# Mutating a nanobody against a fungal HIT domain protein

The starting design was a nanobody (VHH) that lay with its long CDR3 across a HIT domain-containing protein from Agaricomycetes.

Target: MATTHDDQCVFCLIIQGTIPSFKLFETEHSLAFLDINPISEGHTQVIPKCKYTHLDSETFRPGLKLISTGLDHAKTLGDLPDEYLRDIGPVLKKVALSTGIEAYNIVQNNGEIAFQHVGHVHFHVLPKPSEEEGLILTIGQNWPQKNVGKEELAATLAKMKERL

Starting nanobody: QVQLVESGGGLVQAGGSLTLSCVASGRTDYVKYMGWFRQAPGKEREFVAAILLSAGLTNYADSVKGRFTISRDDAKNTVYLQMNSLKPEETAVYYCAAVDSYTRGFGSIFLLYWGQGTQVTVSS

Modelled complex:
């Protein structure tokens, strides 16, 4: 038996047309397609089409060659060039309105512990047609909250400002 | 957790036909796509054909449209690649691929699996 798991990105394969999808809408920078495991009708993936370029690799590690497959892309939001990110907002709006469902969530996860399961930046458009469908959150006092004072908030603010 | 076994490769004359098979086994309930890629000596692995199992939606590389057909037998967890009018440049190792997908929370997990490949040799 010689079954292998390849880290080649499924979303890149969908962008290339290699794997068929239910394409809703495409722009120069973005692709929107239906999720095949929807949590509600109209659950849509919106993904940037950018490849993570040689420029970024050479800037950080001179001589580093891009992946020979030609599939290189932004894995998390921080990797996504601003040009592609500017396109995402209007696309998300257009997709959300096309569902005809007034209530919805838009979610973009970064990192496995934050529930990112595909290593390609993607935005979920999650229609919420009822309290029982779509994204179901455990709301209220079930989530741990930090009890913070003014001094702690100011320290947090200062640390974040230093990293801007 | 998904195993893929290809069969049906071999030697064929140019203009001839072959049928490749790929059987998926193991935890196959969540396999959503299956397809075929090929790799000629000294070249990159390239896409040939794919099928979305739930809807029968297919896609083909431009170089094989009209000559190759992907199909499935859901009862056997098997996909087929019918290759007609074969050309010598289609000599390659042909790999079956499967995409396993299931929901965790509101997001989908995708896992890509490959078989070991089967040699197709098209003589002139």
């Amino acid at each position: 038996m010689a079954t292998t798991h390849d880290d080649q990105c499924v979303f890149c394969l969908i962008i290339q047309g290699t794997i068929p999808s239910f394409k809703l809408f495409e722009t120069e920078h973005s692709l929107a397609f239906l999720d095949i495991n929807p949590i509600s009708e109209g659950h849509t993936q919106v993904i940037p089409k950018c490849k993570y370029t040689h420029l970024d690799s050479e800037t950080f590690r001179p001589g580093l060659k891009l992946i020979s497959t030609g599939l290189d892309h932004a894995k998390t939001l921080g990797d996504l060039p601003d040009e592609y990110l500017r396109d995402i907002g209007p696309v998300l709006k257009k997709v959300a309105l096309s569902t005809g469902i007034e209530a919805y969530n838009i979610v973009q996860n970064n990192g496995e512990i934050a529930f990112q399961h595909v290593g390609h930046v993607h935005f979920h458009v999650l229609p919420k047609p009822s309290e029982e469908e779509g994204l179901i959150l455990t709301i209220g006092q079930n989530w741990p909250q930090k009890n913070v004072g003014k001094e702690e908030l100011a320290a947090t603010l200062a640390k974040m400002k230093e990293r801007l | 957790q998904v195993q893929l076994v290809e069969s049906g490769g071999g030697l064929v004359q140019a203009g001839g036909s072959l049928t490749l098979s790929c059987v998926a086994s193991g935890r196959t309930d969540y396999v959503k796509y299956m397809g075929w890629f090929r790799q000629a000596p000294g070249k990159e692995r390239e896409f040939v054909a794919a099928i979305l199992l739930s809807a029968g939606l297919t896609n083909y590389a431009d170089s094989v449209k009209g000559r190759f057909t992907i199909s499935r037998d859901d009862a056997k967890n098997t996909v087929y690649l019918q290759m007609n009018s074969l050309k010598p440049e289609e000599t390659a190792v042909y790999y079956c691929a499967a995409v396993d997908s299931y929901t965790r929370g509101f997001g989908s997990i995708f896992l890509l699996y490959w078989g070991q490949g089967t040699q197709v040799t098209v003589s002139s």

Numbering is sequential along each chain, and residues belong to the nanobody unless marked as the target's. All structures, and all gains, losses and ties, were computed rather than measured.

CDR1 and CDR2 covered the target's G17–F22 loop and I36. In CDR3, F106 rested on target V107, H124 and L135, and F110 on target V10, F11 and V118. L112 and framework W114 made backbone hydrogen bonds with the target's N-terminal strand. Each variant was built on, and compared with, the best design so far, called the reference.

## The middle of CDR3 and the CDR2 face

Following F106A, the target was predicted to be bound about as well as by the reference. Alanine gave up target H124 and L135 but kept V107 and gained a backbone hydrogen bond to target N109. The ring seemed dispensable.

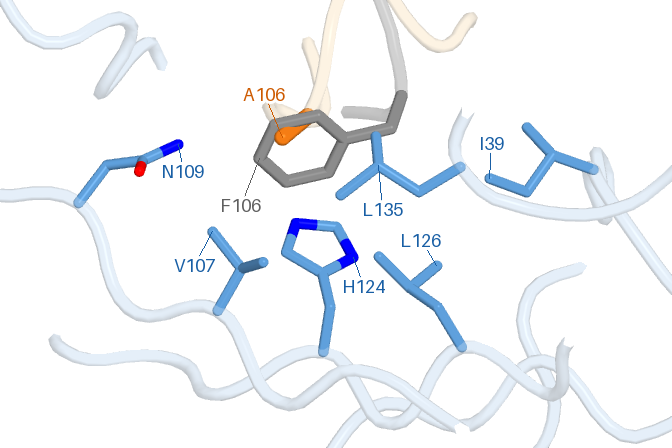
F106A near target V107, N109, H124 and L135, with the old side chain gray, the new one orange and target residues blue. Dashes in these pictures mark polar contacts in a single prediction; the description keeps to bonds found in a majority of the models.

Incorporating L52I+L57Y reduced predicted affinity. These CDR2 leucines had covered target P20, S21 and F22. The variant could not be placed reliably, leaving no contacts to interpret and no way to divide the blame.

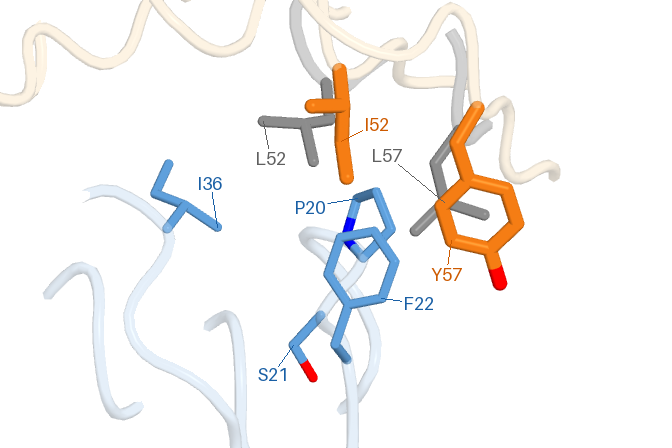
L52I+L57Y near target P20, S21 and F22.

In terms of predicted binding, F106Y+G107Y left the nanobody on par with the reference. Y106 added a hydrogen bond to target N109, and Y107 made one to target H117, which glycine had only grazed. Lost contacts with target T3 may have offset these additions.

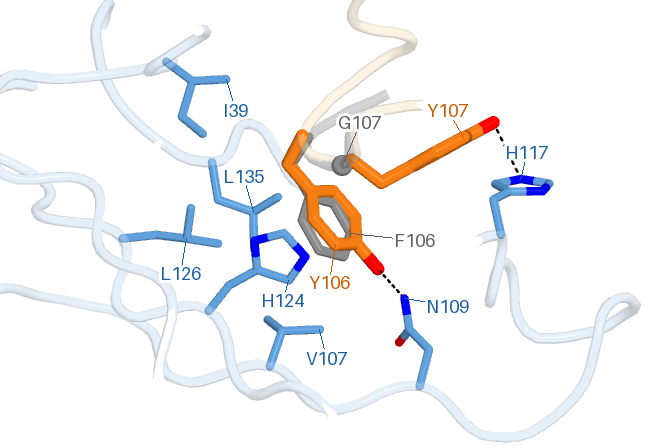
F106Y+G107Y near target N109, H117 and H124.

As far as modelled binding went, L52R was detrimental. No trustworthy pose emerged. Leucine had lain against target F22, a nonpolar spot that plausibly had little room for a long, charged side chain.

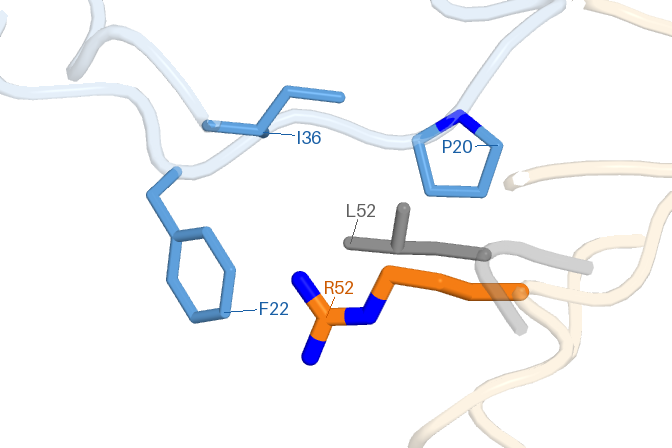
L52R near target P20, F22 and I36.

## CDR1, CDR2 and the flanks of CDR3

Following Y33W+S54I, the target was predicted to be bound better, and this variant became the reference. In CDR1, tryptophan kept tyrosine's packing on target I19 and P20 but lost target I36 and the hydrogen bond to the target's P20 backbone. Neither residue at CDR2 position 54 touched the target consistently. The contacts did not explain the gain, and neither mutation was tested alone.

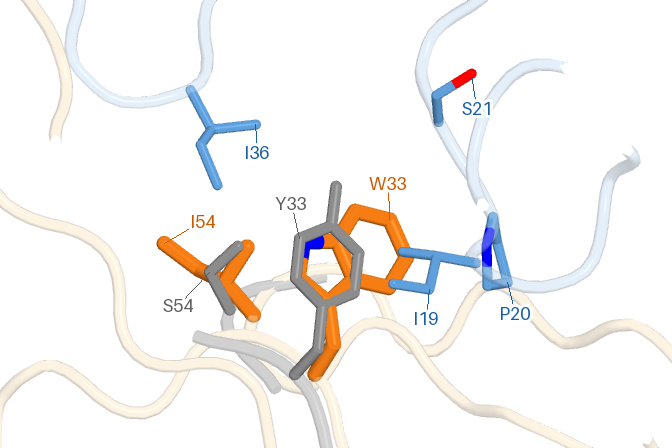
Y33W+S54I near target I19, P20 and I36.

Incorporating Y113V lowered expected affinity. Tyrosine, at the base of CDR3, had only brushed target T3, and valine made no lasting contact. W33, F37 and S108 all lost interactions, suggesting an indirect effect on how the nanobody sat.

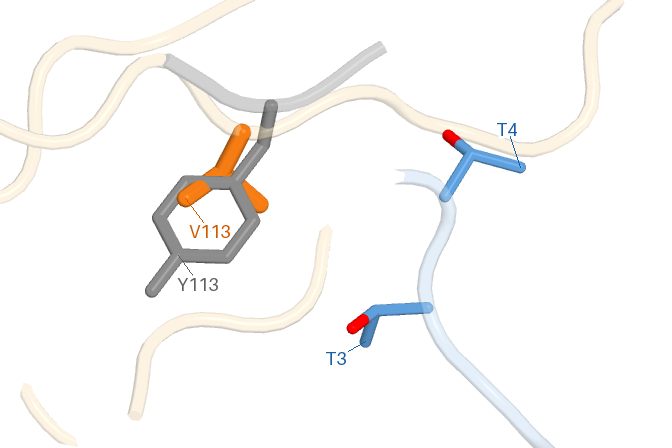
Y113V near target T3 and T4.

For binding the target, L57K+F106Y was modelled as a match for the reference. Lysine held on to target P20 but lost F22. Tyrosine kept phenylalanine's packing and again hydrogen-bonded to target N109. Either both mutations mattered little or they cancelled out.

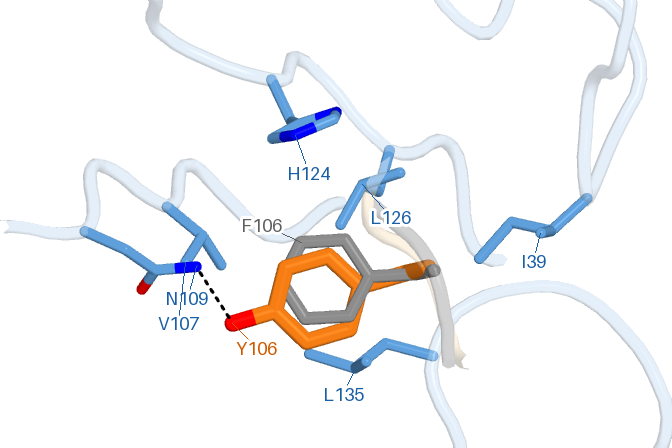
F106Y near target V107, N109 and H124.

Where predicted binding was concerned, L52I alone was harmful. Isoleucine still touched target F22, but N59 lost its hydrogen bond to the target's G17 backbone, and F106 lost target I39 and L126. Branching closer to the backbone may have disturbed the fit, so hydrophobicity alone seemed insufficient.

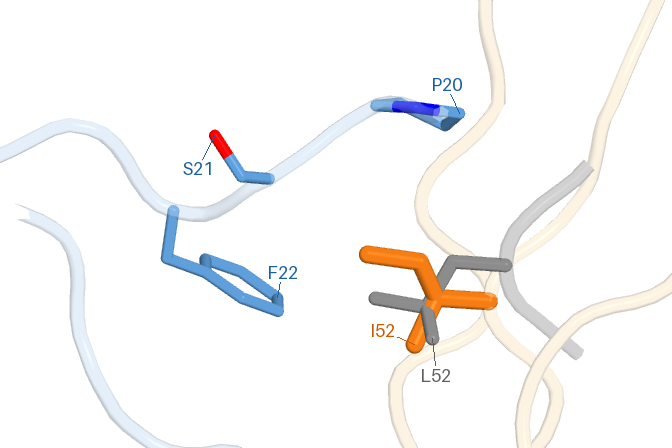
L52I near target P20, S21 and F22.

After Y113N, predicted binding stayed about level with the reference. Like valine, asparagine had no stable target contact. The pose shifted, however, and W33 gained a hydrogen bond to the target's P20 backbone. Losing the ring was therefore probably not the whole problem with valine.

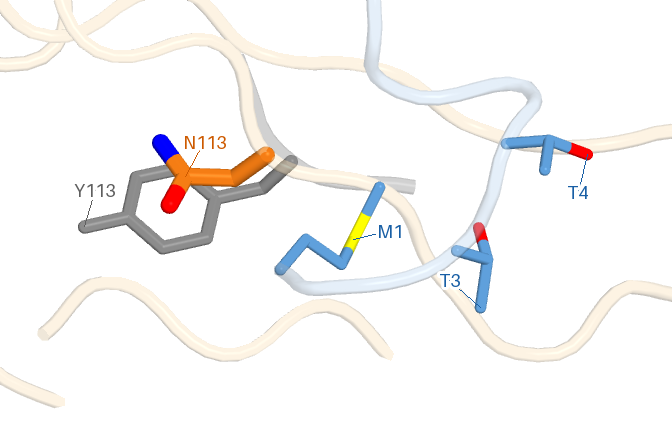
Y113N near target M1, T3 and T4.

## Around the target's N37 and P20 loops

Incorporating T103D+R104Y in CDR3 reduced computed affinity. Aspartate lost threonine's faint touch on target N37, while tyrosine packed on target H117 as arginine had. The pair made the loop more negative, which may have mattered, but the contacts offered no clear cause.

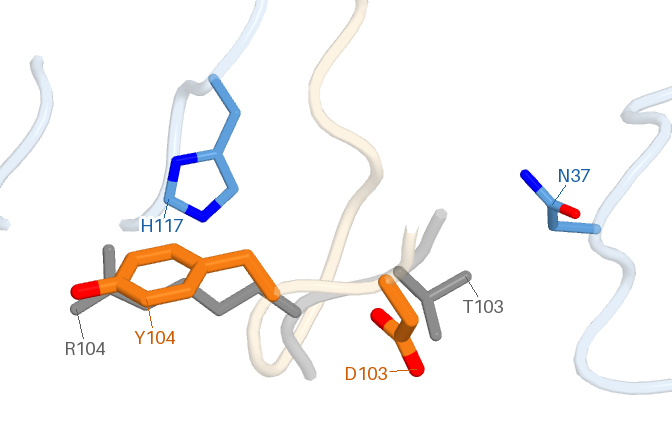
T103D+R104Y near target N37 and H117.

In terms of predicted binding, A50Y made the nanobody inferior to the reference. This small CDR2 residue had sat against target P20, and the variant had no dependable pose. A ring probably did not fit there.

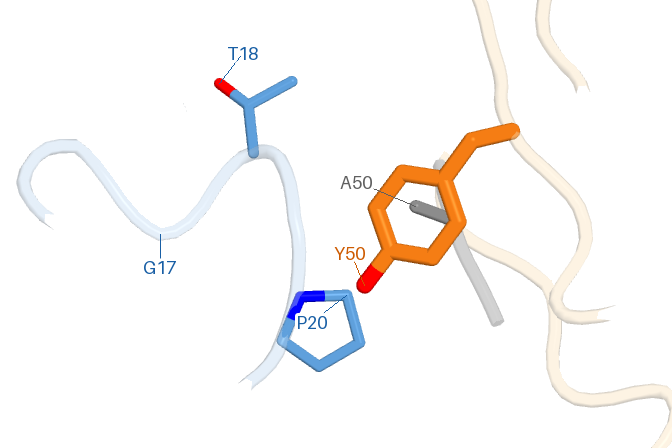
A50Y near target G17, T18 and P20.

As far as modelled binding went, T103R was beneficial, and it was carried forward. Where threonine had hardly reached target N37, arginine packed on target N37 and I39 and hydrogen-bonded to the N37 backbone. Its length and donor-rich tip likely suited this loop. Elsewhere, W33 reached target I14 and I54 reached target I36.

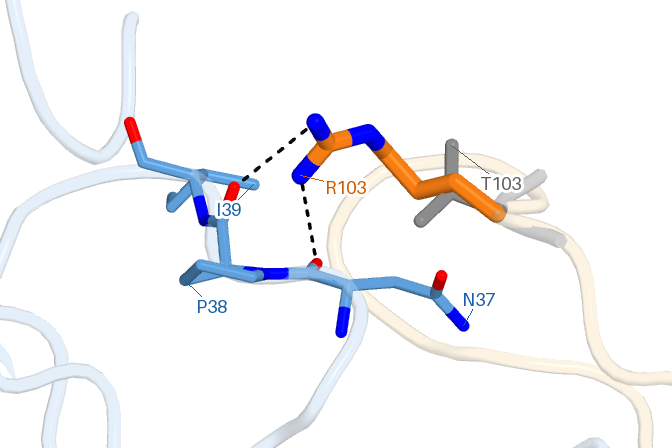
T103R near target N37, P38 and I39.

Following A50V+N59M, the target was expected to be bound less well than by the reference. Both new CDR2 side chains packed on target P20, but methionine could not reproduce asparagine's hydrogen bond to the target's G17 backbone. That loss, or crowding at position 50, could have been responsible.

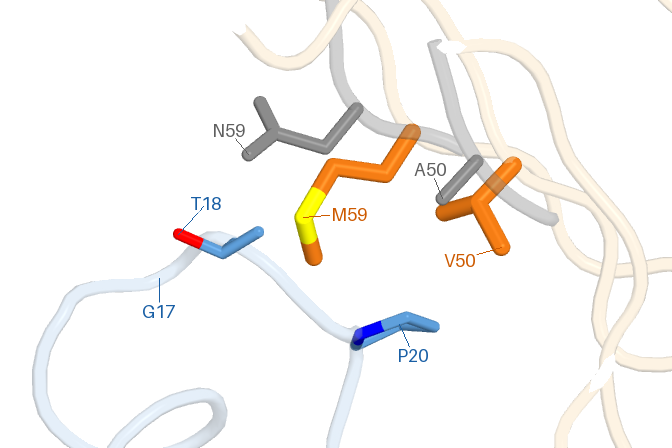
A50V+N59M near target G17, T18 and P20.

Incorporating W33Y+R104G weakened predicted affinity. Tyrosine packed on target I19, P20 and I36 but lacked tryptophan's reach to target I14 and its hydrogen bond to the target's P20 backbone. Glycine replaced arginine's packing on target H117 with a backbone hydrogen bond. This fitted a preference for W33, though a floppier CDR3 could also have explained it.

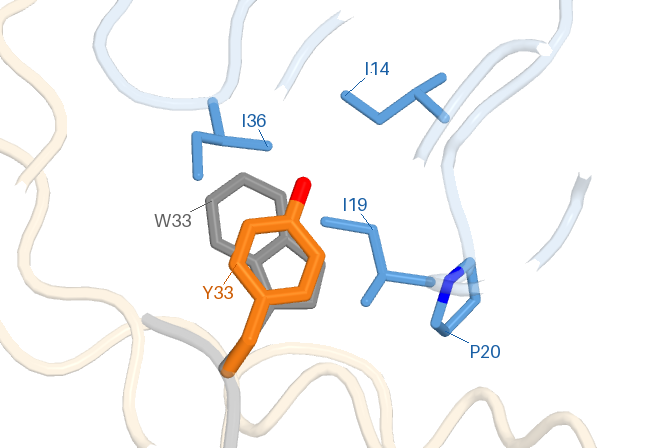
W33Y near target I14, I19, P20 and I36.

For binding the target, L52Y+Y102L was predicted to be far inferior to the reference. No credible pose was found. Y102 in CDR3 had merely skimmed target N37, whereas L52, against target F22, had already proved sensitive. That made L52Y the likelier culprit, although it was not isolated.

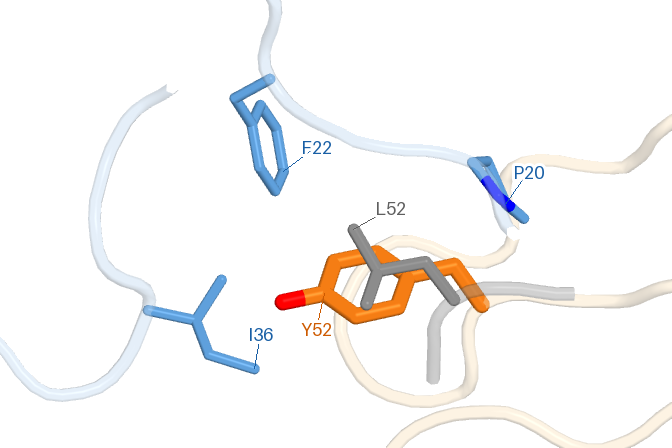
L52Y near target P20, F22 and I36.

## CDR3 against the target's strands

Where predicted binding was concerned, L112F was favorable, and it joined the reference. Leucine by then only grazed target T4, H5 and Q8. Phenylalanine packed on target D6, Q8 and L13 and restored the starting design's backbone hydrogen bond with target D6. The broader ring may have steadied this strand pairing.

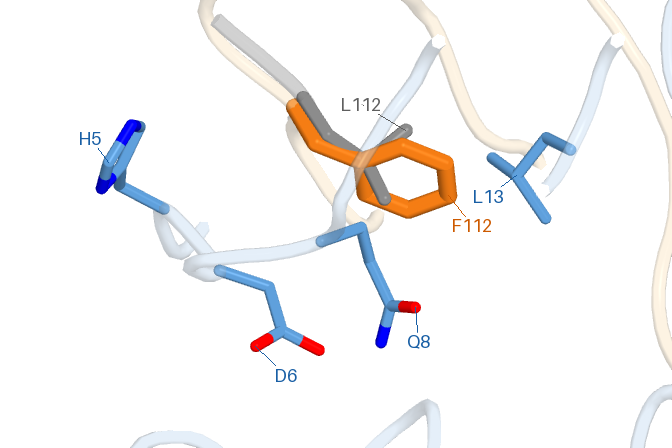
L112F near target H5, D6, Q8 and L13.

Following F106I, the target was predicted to be bound about as well as by the reference, so F106 stayed. Isoleucine kept target I39, V107, H124 and L126 and lost only L135, again suggesting a forgiving site.

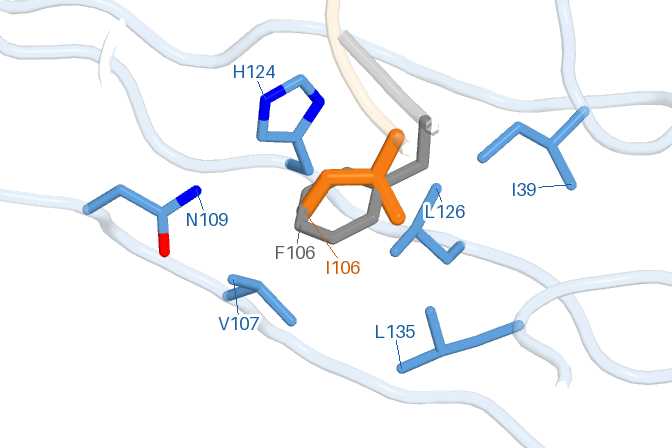
F106I near target I39, V107, H124, L126 and L135.

## What the target wants from a binder

The best design carried Y33W+S54I+T103R+L112F. It had a confidently modelled interface and was predicted to bind far better than the starting nanobody.

Final nanobody: QVQLVESGGGLVQAGGSLTLSCVASGRTDYVKWMGWFRQAPGKEREFVAAILLIAGLTNYADSVKGRFTISRDDAKNTVYLQMNSLKPEETAVYYCAAVDSYRRGFGSIFLFYWGQGTQVTVSS

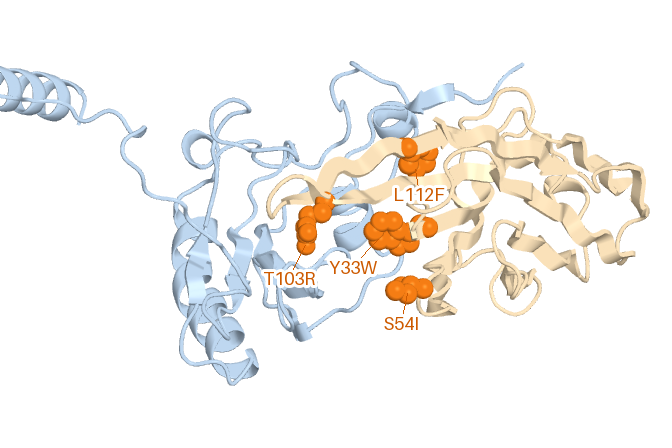
The whole final complex, with the target pale blue, the nanobody pale orange and side chains that differ from the start as orange spheres.

The predictions favored a long hydrogen-bond donor at 103, where arginine finally packed on target N37 and I39 and bonded to the target's P38 backbone. They also favored phenylalanine at 112, against target D6, Q8 and L13. Tryptophan at 33, spanning target V10, I14, I19, P20 and I36, looked preferable too, though it was only tested in pairs and arrived with I54. F110 and W114 kept their contacts but were never varied.

Opposite the target's G17–F22 loop, the predictions favored leaving the fit alone: leucine at 52, a small residue at 50 and, less certainly, asparagine at 59. They argued against isoleucine or arginine at 52, tyrosine at 50 and valine at 113. Both variants that replaced R104 also fared worse, though each had a second mutation. Position 106 touched a broad patch yet accepted small, aliphatic and aromatic side chains, so extra contact there did not mean better predicted binding.